Client: A methionine sits on one of the target's helices, between a leucine and a lysine, in the site I want to cover. The target is a DNA-binding helix-turn-helix protein from Bacteroidales, possibly just one domain of it.

Target sequence: MGTEKINRLKIVLVEQGKTGKWLAGQLGKNEATISRWCSNTSQPSLEMLMKIAAILGISSKDLINNGINNETK

Starting minibinder: SKNLTPAEREEKRRLFRQALELGREYVGEAYSGGPPTKIQLRIIEMIIRHLRELAEELDDEELKRQFREFLRFIREQQ

Here is the predicted structure of the unmutated complex.
Amino acid sequence: MGTEKINRLKIVLVEQGKTGKWLAGQLGKNEATISRWCSNTSQPSLEMLMKIAAILGISSKDLINNGINNETK
Amino acid sequence: SKNLTPAEREEKRRLFRQALELGREYVGEAYSGGPPTKIQLRIIEMIIRHLRELAEELDDEELKRQFREFLRFIREQQ
């Protein structure tokens, strides 16, 4: 089943050469939680997105799908 | 209710202001070419929910007012 792509966490981590394991360590979260965020099976809070953006040195807007160009089901 | 230290409260107020700025930008862009896509609407709902939760957690009347203004701004785009 196609999952709605609300966050871009996986894409950004790949672009920066970081792993979900690395991010889990930075946040004090287990890898399963990060994996669910990356697959868009669950969503981090907006607070958590902003924390992740700060850790990655980017704008939190970069972690959110802009909703154009690609149709998802 | 949450027992937040003064430092935690100030950080969450800062996060609220940043989230509000993000929300206004996102909503403005989402409506700029007509009605938002389904994905954009879900993201807008996510932003609304998080702003509401922060304003309620902080129990801050100024932030609650700003949240209501954000909802009004969204209605004006429709």

How do the two meet?

Consultant: Every structure and binding outcome here is computed, not measured. That methionine is target Met50, touched by Leu15 and Gln18 on the binder's first helix. Further along, binder Leu22 rests against target Lys61 and Ile64. From the second helix, binder Ile43 meets the target's loop residues Ile6, Ile64 and Asn65.

Client: All mutations are in the binder. If Ala19Ile/Arg42Met/Ile43Met were built, would it beat the starting design?

Consultant: Probably not; it is predicted to fall short. Ile19 and Met43 reach target Leu46, but position 43 gives up target Ile6 and Asn65. Met42 cannot keep arginine's salt bridge to target Glu4, although binder Lys38 picks one up. The start remains the current lead.

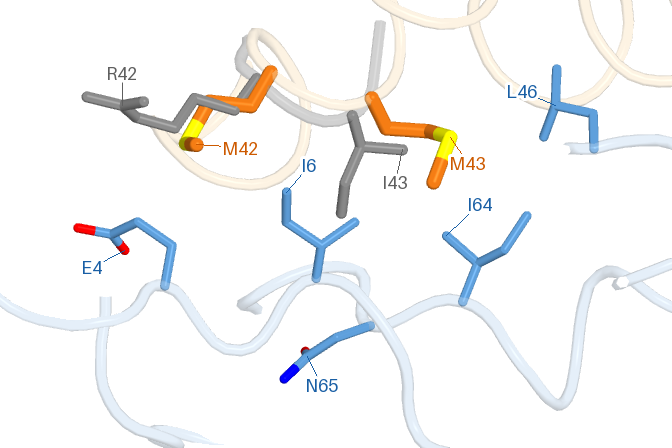
Ile43Met and Arg42Met near target Glu4, Ile6, Leu46 and Ile64, with old side chains gray, new ones orange and target residues blue. Throughout, dashed lines are the polar contacts of just the one model drawn; the text counts only contacts that most of the models share.

Client: Could Lys12Tyr/Glu29Arg boost binding?

Consultant: No, predicted binding falls sharply, and the mutant has no reliable placement on the target. Lys12 forms a salt bridge with target Glu47, which neutral tyrosine cannot replace. Glu29 has no steady contact, so the bridge is the more visible suspect.

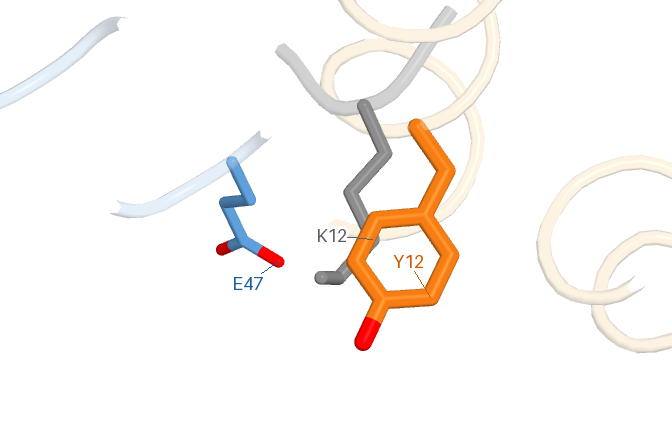
Lys12Tyr beside target Glu47.

Client: Does Glu29Asp/Gln40Lys leave affinity intact?

Consultant: No, predicted affinity drops. Asp29 gains a salt bridge to target Lys61, but Lys40 loses glutamine's hydrogen bond to the backbone of target Asn66, and binder Thr37 loses its own to target Gly67. Those loop bonds may be worth more than the new charge pair.

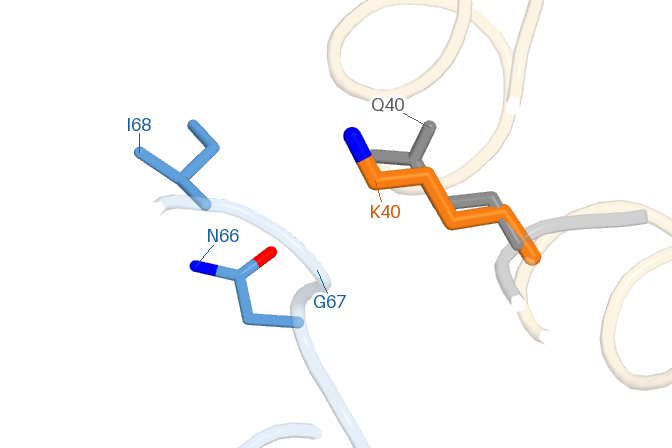
Gln40Lys beside target Asn66, Gly67 and Ile68.

Client: Would swapping the current lead for Leu22Met/Glu25Lys/Tyr26Val improve our hit?

Consultant: No, expect a large setback, with no dependable bound structure. Valine cannot reproduce Tyr26's hydrogen bond to the backbone of target Asn65. Met22 also changes the shape offered to target Ile64, and Lys25 may put a like charge near target Lys61. Any of these could contribute.

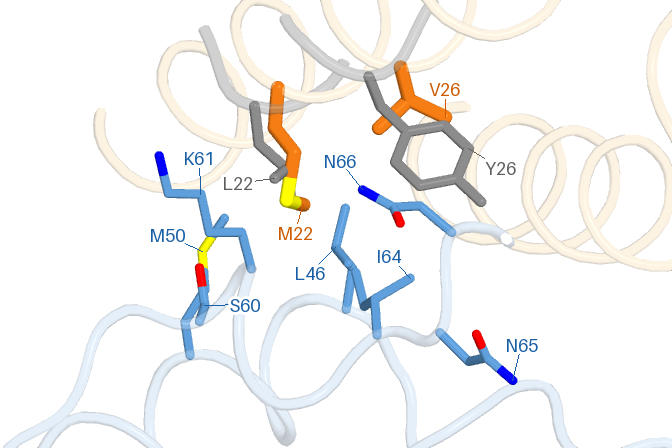
Leu22Met and Tyr26Val with target Lys61, Ile64, Asn65 and Asn66.

Client: Assuming we made Leu15Lys/Gln18Tyr, would it outbind the current lead?

Consultant: Probably not; it is predicted to fall far short, and its position is unresolved. Both original residues lie against target Met50, with Leu15 also touching target Glu47. A charged lysine is plausibly a poor cover for methionine's greasy side chain, though the bulky tyrosine may share the blame.

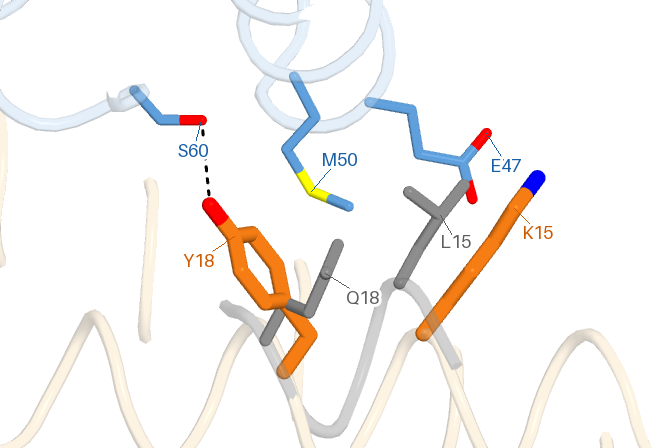
Leu15Lys and Gln18Tyr around target Glu47, Met50 and Ser60.

Client: Could Leu22Val/Ile43Tyr strengthen binding?

Consultant: No, computed binding is much weaker, and no convincing complex emerges. Leu22 and Ile43 approach target Ile64 from different helices. Shortening one while giving the other a large polar ring may spoil that shared fit.

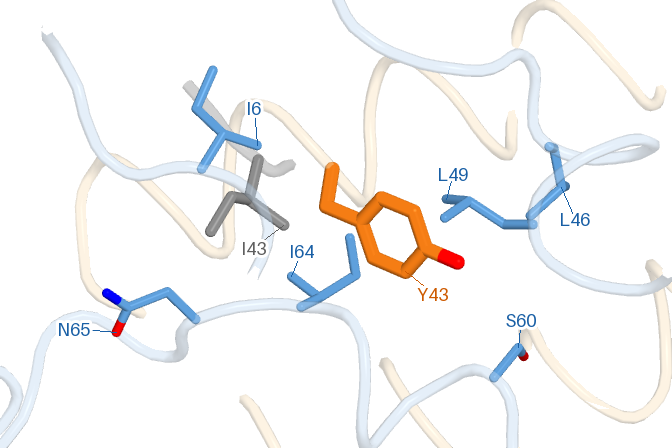
Ile43Tyr among target Ile6, Leu46, Ile64 and Asn65.

Client: Is affinity unchanged with Gln18Glu/Met46Phe?

Consultant: No, predicted affinity actually increases. Binder Met46 only grazes target Ile6 and Ile64, whereas Phe46 settles against target Ile6, Gln43 and Leu49. Glu18 keeps the contact with target Met50, which binder Ala19 now joins. Fuller packing may explain the gain, but neither mutation is tested alone. This mutant becomes the current lead.

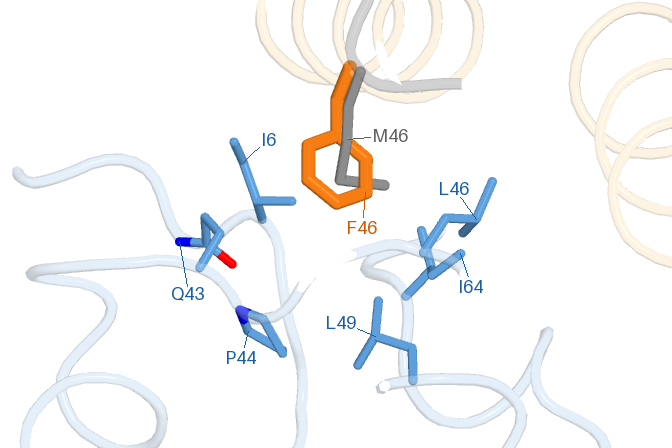
Met46Phe with target Ile6, Gln43 and Leu49.

Client: Would moving to Leu22Tyr/Tyr26Ile improve our hit?

Consultant: No, the prediction is a major setback, without a trustworthy binding arrangement. In the current lead, Tyr26 lies against target Ile64 and Asn66 and hydrogen-bonds to the Asn65 backbone. Isoleucine lacks that reach and hydroxyl, and a tyrosine at 22 apparently cannot compensate.

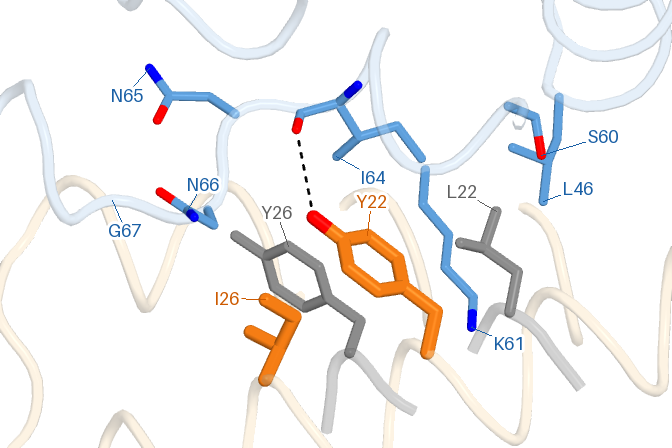
Leu22Tyr and Tyr26Ile near target Lys61, Ile64, Asn65 and Asn66.

Client: If Leu15Phe/Glu25Asp were built, would it beat the current lead?

Consultant: Most likely, yes, going by the prediction. Leu15 now contacts only target Glu47, while Phe15 spans target Leu46, Glu47 and Met50. The shorter Asp25 gives up a salt bridge that Glu25 makes with target Lys61 in the current lead. Aromatic rings pair well with methionine, so the broader coverage may outweigh that loss. Both mutations carry forward.

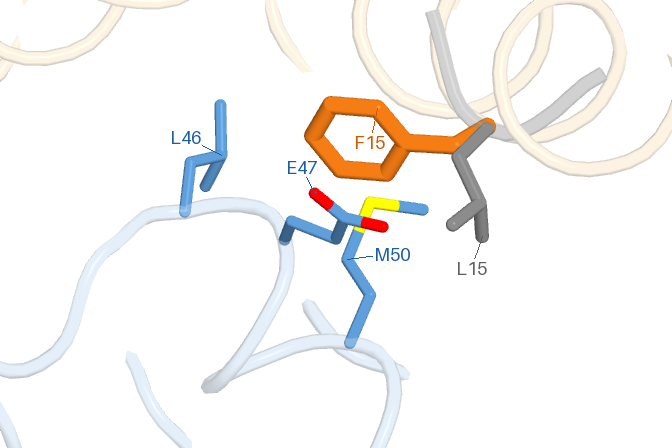
Leu15Phe beside target Leu46, Glu47 and Met50.

Client: Could Leu22Asn/Thr37Asn tighten binding?

Consultant: No, modelled binding is far poorer, with no settled position on the target. Leu22 leans on target Ser60 and Lys61 here, while Thr37, in the binder's loop, hardly reaches target Gly67. Replacing a packed hydrocarbon with a polar amide at 22 seems the likelier cost.

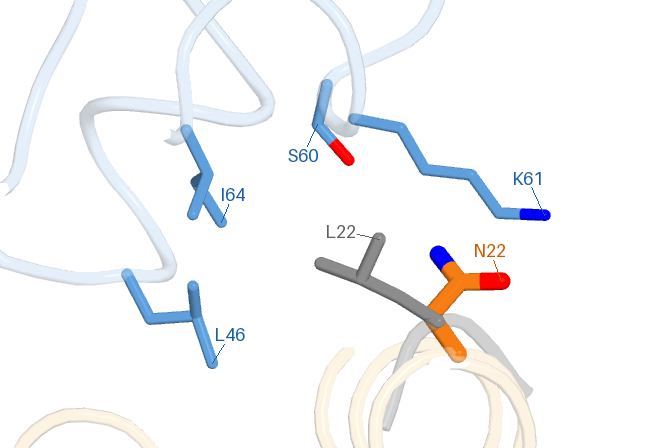
Leu22Asn with target Leu46, Ser60, Lys61 and Ile64.

Client: Does Phe15Ile/Glu18Trp/Ile43Tyr preserve affinity?

Consultant: No, predicted affinity drops steeply, and the new contacts cannot be read with confidence. Two contacts with target Met50 change together, along with Ile43's fit against target Ile6, Ile64 and Asn65. Tyrosine at 43 again accompanies a large loss, suggesting crowding without proving it.

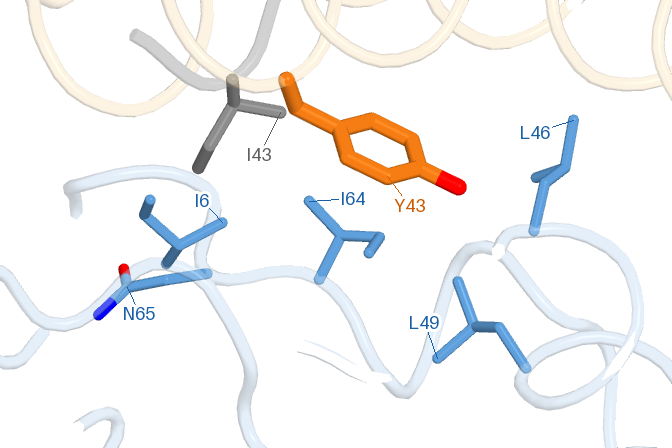
Ile43Tyr near target Ile6, Leu49, Ile64 and Asn65.

Client: Would Ile39Lys/Gln40Phe give us a better hit?

Consultant: No, a severe setback is predicted, with no clear docking. Ile39 covers target Glu4, Ile6 and Gly67, and Gln40 bonds to the backbone of target Asn66. Lysine might suit Glu4 but brings charge beside Ile6, and phenylalanine's side chain cannot make that bond.

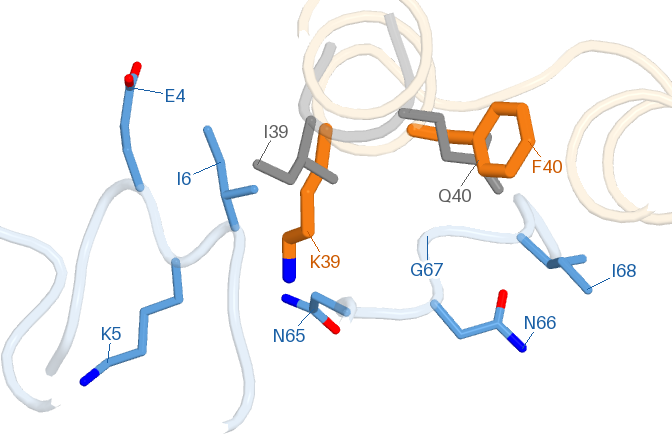
Ile39Lys and Gln40Phe with target Glu4, Ile6, Asn66 and Gly67.

Client: Assuming Phe15Tyr/Phe46Met/Glu57Leu were made, would it bind better?

Consultant: Probably not; its predicted binding falls far short. Tyr15 keeps target Glu47 and Met50 but loses Leu46. Binder Met46 merely brushes target Leu46 and leaves Leu49, and binder His50 loses target Ser45. Position 57 has no steady contact either way. Packing thins, but the contacts don't single out a cause.

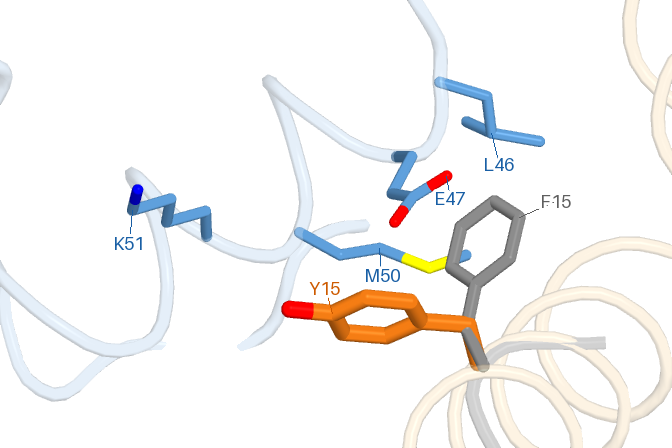
Phe15Tyr beside target Leu46, Glu47, Met50 and Lys51.

Client: Could Phe15Tyr/Ile47Glu boost binding?

Consultant: No, it is expected to reduce binding greatly, and no credible bound structure appears. Binder Ile47 rests on target Leu46, as Phe15 does. Glutamate would put a charge against that hydrophobic side chain, plausibly a greater cost than the extra hydroxyl at 15.

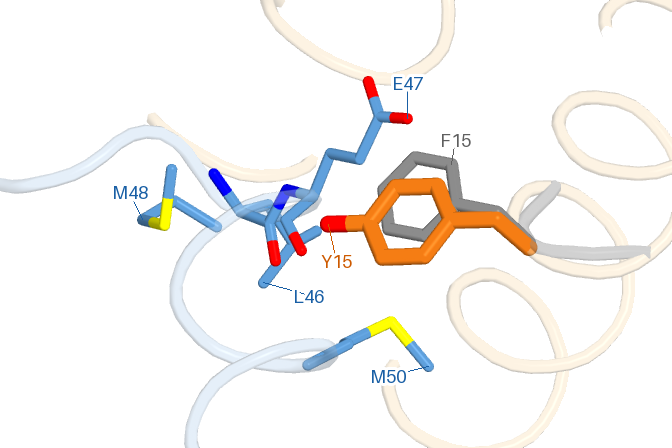
Phe15Tyr, with the mutant overlaid on the earlier design's pose, near target Leu46, Glu47 and Met50.

Client: Does Phe15Tyr/Ile43Val leave affinity intact?

Consultant: Yes, predicted affinity is about the same. Tyr15 trades target Leu46 for Lys51. Val43 keeps target Ile6 and Ile64, while binder Ile39 takes over the contact with target Asn65. Tyrosine can thus be tolerated at 15, which shifts suspicion toward its partners in the previous two mutants. The current lead stays.

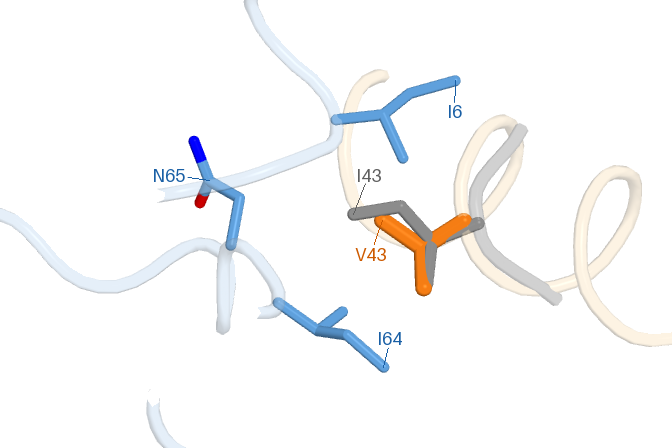
Ile43Val with target Ile6, Ile64 and Asn65.

Client: Would trading the current lead for Ile39Trp/Arg42Leu help?

Consultant: No, it is a large computed setback, leaving the binder's placement uncertain. Ile39 and Arg42 both touch target Ile6. Tryptophan may be too bulky between the target's loops, and leucine removes a positive charge near target Glu4.

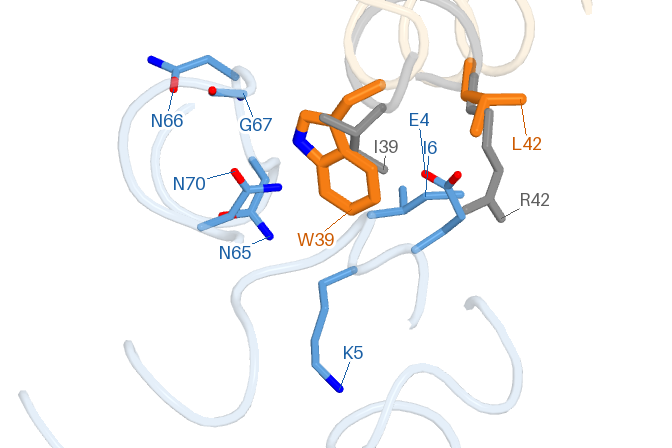
Ile39Trp and Arg42Leu near target Glu4, Ile6, Asn65 and Gly67.

Client: If we built Ile39Val/Phe46Met/His50Ala, would it beat the current lead?

Consultant: Most likely, yes; predicted binding improves. Val39 keeps target Ile6 and Gly67, while binder Met46 makes only glancing contacts. Ala50 still touches target Leu46 but loses histidine's bond to its backbone. Elsewhere, Phe15 gains target Lys51, Glu18 hydrogen-bonds to target Ser60, and Leu22 reaches target Leu46. Smaller side chains on the second helix may let the first seat better. All three mutations carry forward.

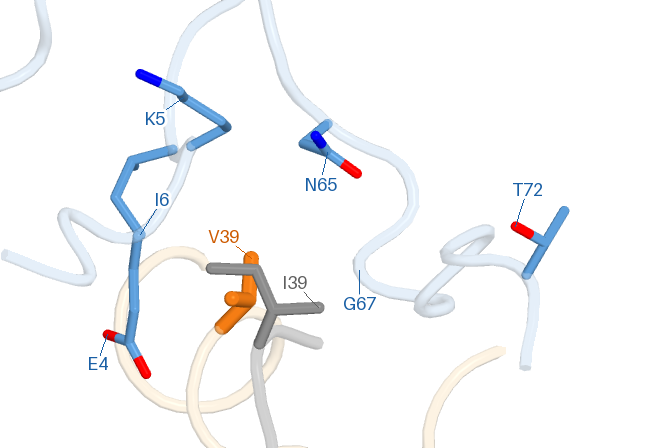
Ile39Val among target Glu4, Ile6, Asn65 and Gly67.

Client: Could Glu18Phe/Leu22Tyr/Glu57Asp enhance binding?

Consultant: No, predicted binding is far weaker. Phe18 touches target Ser60 and Lys61 but loses Met50 and the Ser60 hydrogen bond. Tyr22 and binder Ile47 both lose target Leu46, and Phe15 loses target Lys51. Asp57 avoids Glu57's like-charge approach to target Glu47, yet the two new rings may disturb the seating too much for that to help.

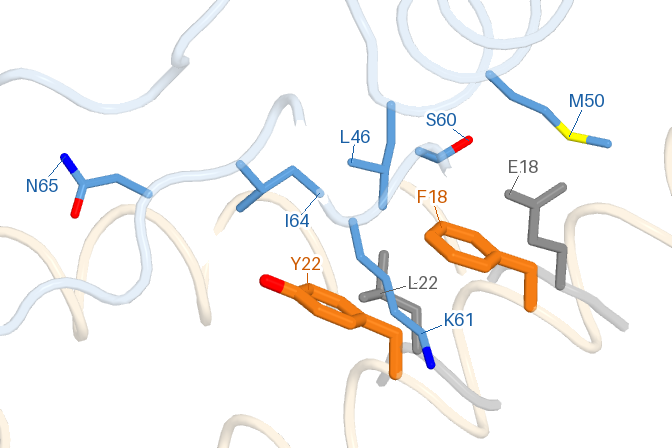
Leu22Tyr and Glu18Phe with target Leu46, Met50, Ser60 and Lys61.

Client: Would switching to Thr37Asn/Lys38Arg improve our hit?

Consultant: No, it is predicted to be a lateral change. Arg38 keeps lysine's salt bridge to target Glu4. Asn37 exchanges a backbone hydrogen bond at target Gly67 for bonds to target Thr72, while Tyr26 loses its bond to target Asn66 and Val39 its contact with target Gly67. Gains and losses seem to cancel, so the current lead stays.

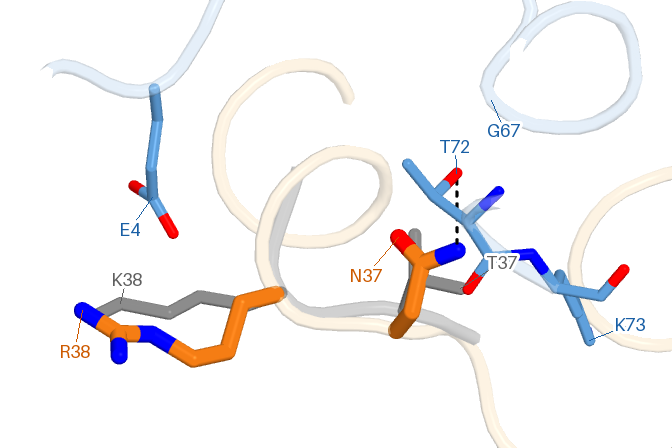
Thr37Asn and Lys38Arg near target Glu4, Gly67 and Thr72.

Client: Which design is best overall?

Consultant: The one carrying Leu15Phe/Gln18Glu/Glu25Asp/Ile39Val/His50Ala, with position 46 back at methionine. It is predicted to bind far better than the start, and its interface is modelled with confidence.

Final sequence: SKNLTPAEREEKRRFFREALELGRDYVGEAYSGGPPTKVQLRIIEMIIRALRELAEELDDEELKRQFREFLRFIREQQ

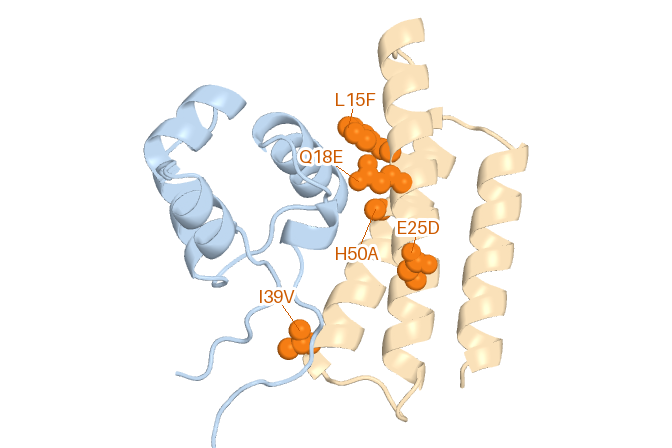
The whole final complex, with the target pale blue, the binder pale orange and side chains that differ from the start as orange spheres.

Client: So what does this target want from a binder?

Consultant: The predictions favor a closely fitted hydrophobic center. That means an aromatic ring at 15 over target Met50, leucine at 22 against target Leu46, Lys61 and Ile64, and isoleucine at 47 on target Leu46. Isoleucine or valine suits 39 and 43, beside target Ile6. Large rings are dispensable at binder positions 46 and 50, at least alongside Val39.

Around that center, they favor polar partners: Lys12 for target Glu47, Glu18 for target Ser60, and positive side chains at 38 and 42 for target Glu4. Tyr26, Thr37 and Gln40 supply hydrogen bonds to the target backbone from Asn65 to Gly67.

They disfavor replacing Leu22, Tyr26 or Gln40, placing large rings at 18, 39 or 43, and putting charges at 15, 39 or 47. Because every mutant combines mutations, each of these preferences is an inference from the overall pattern.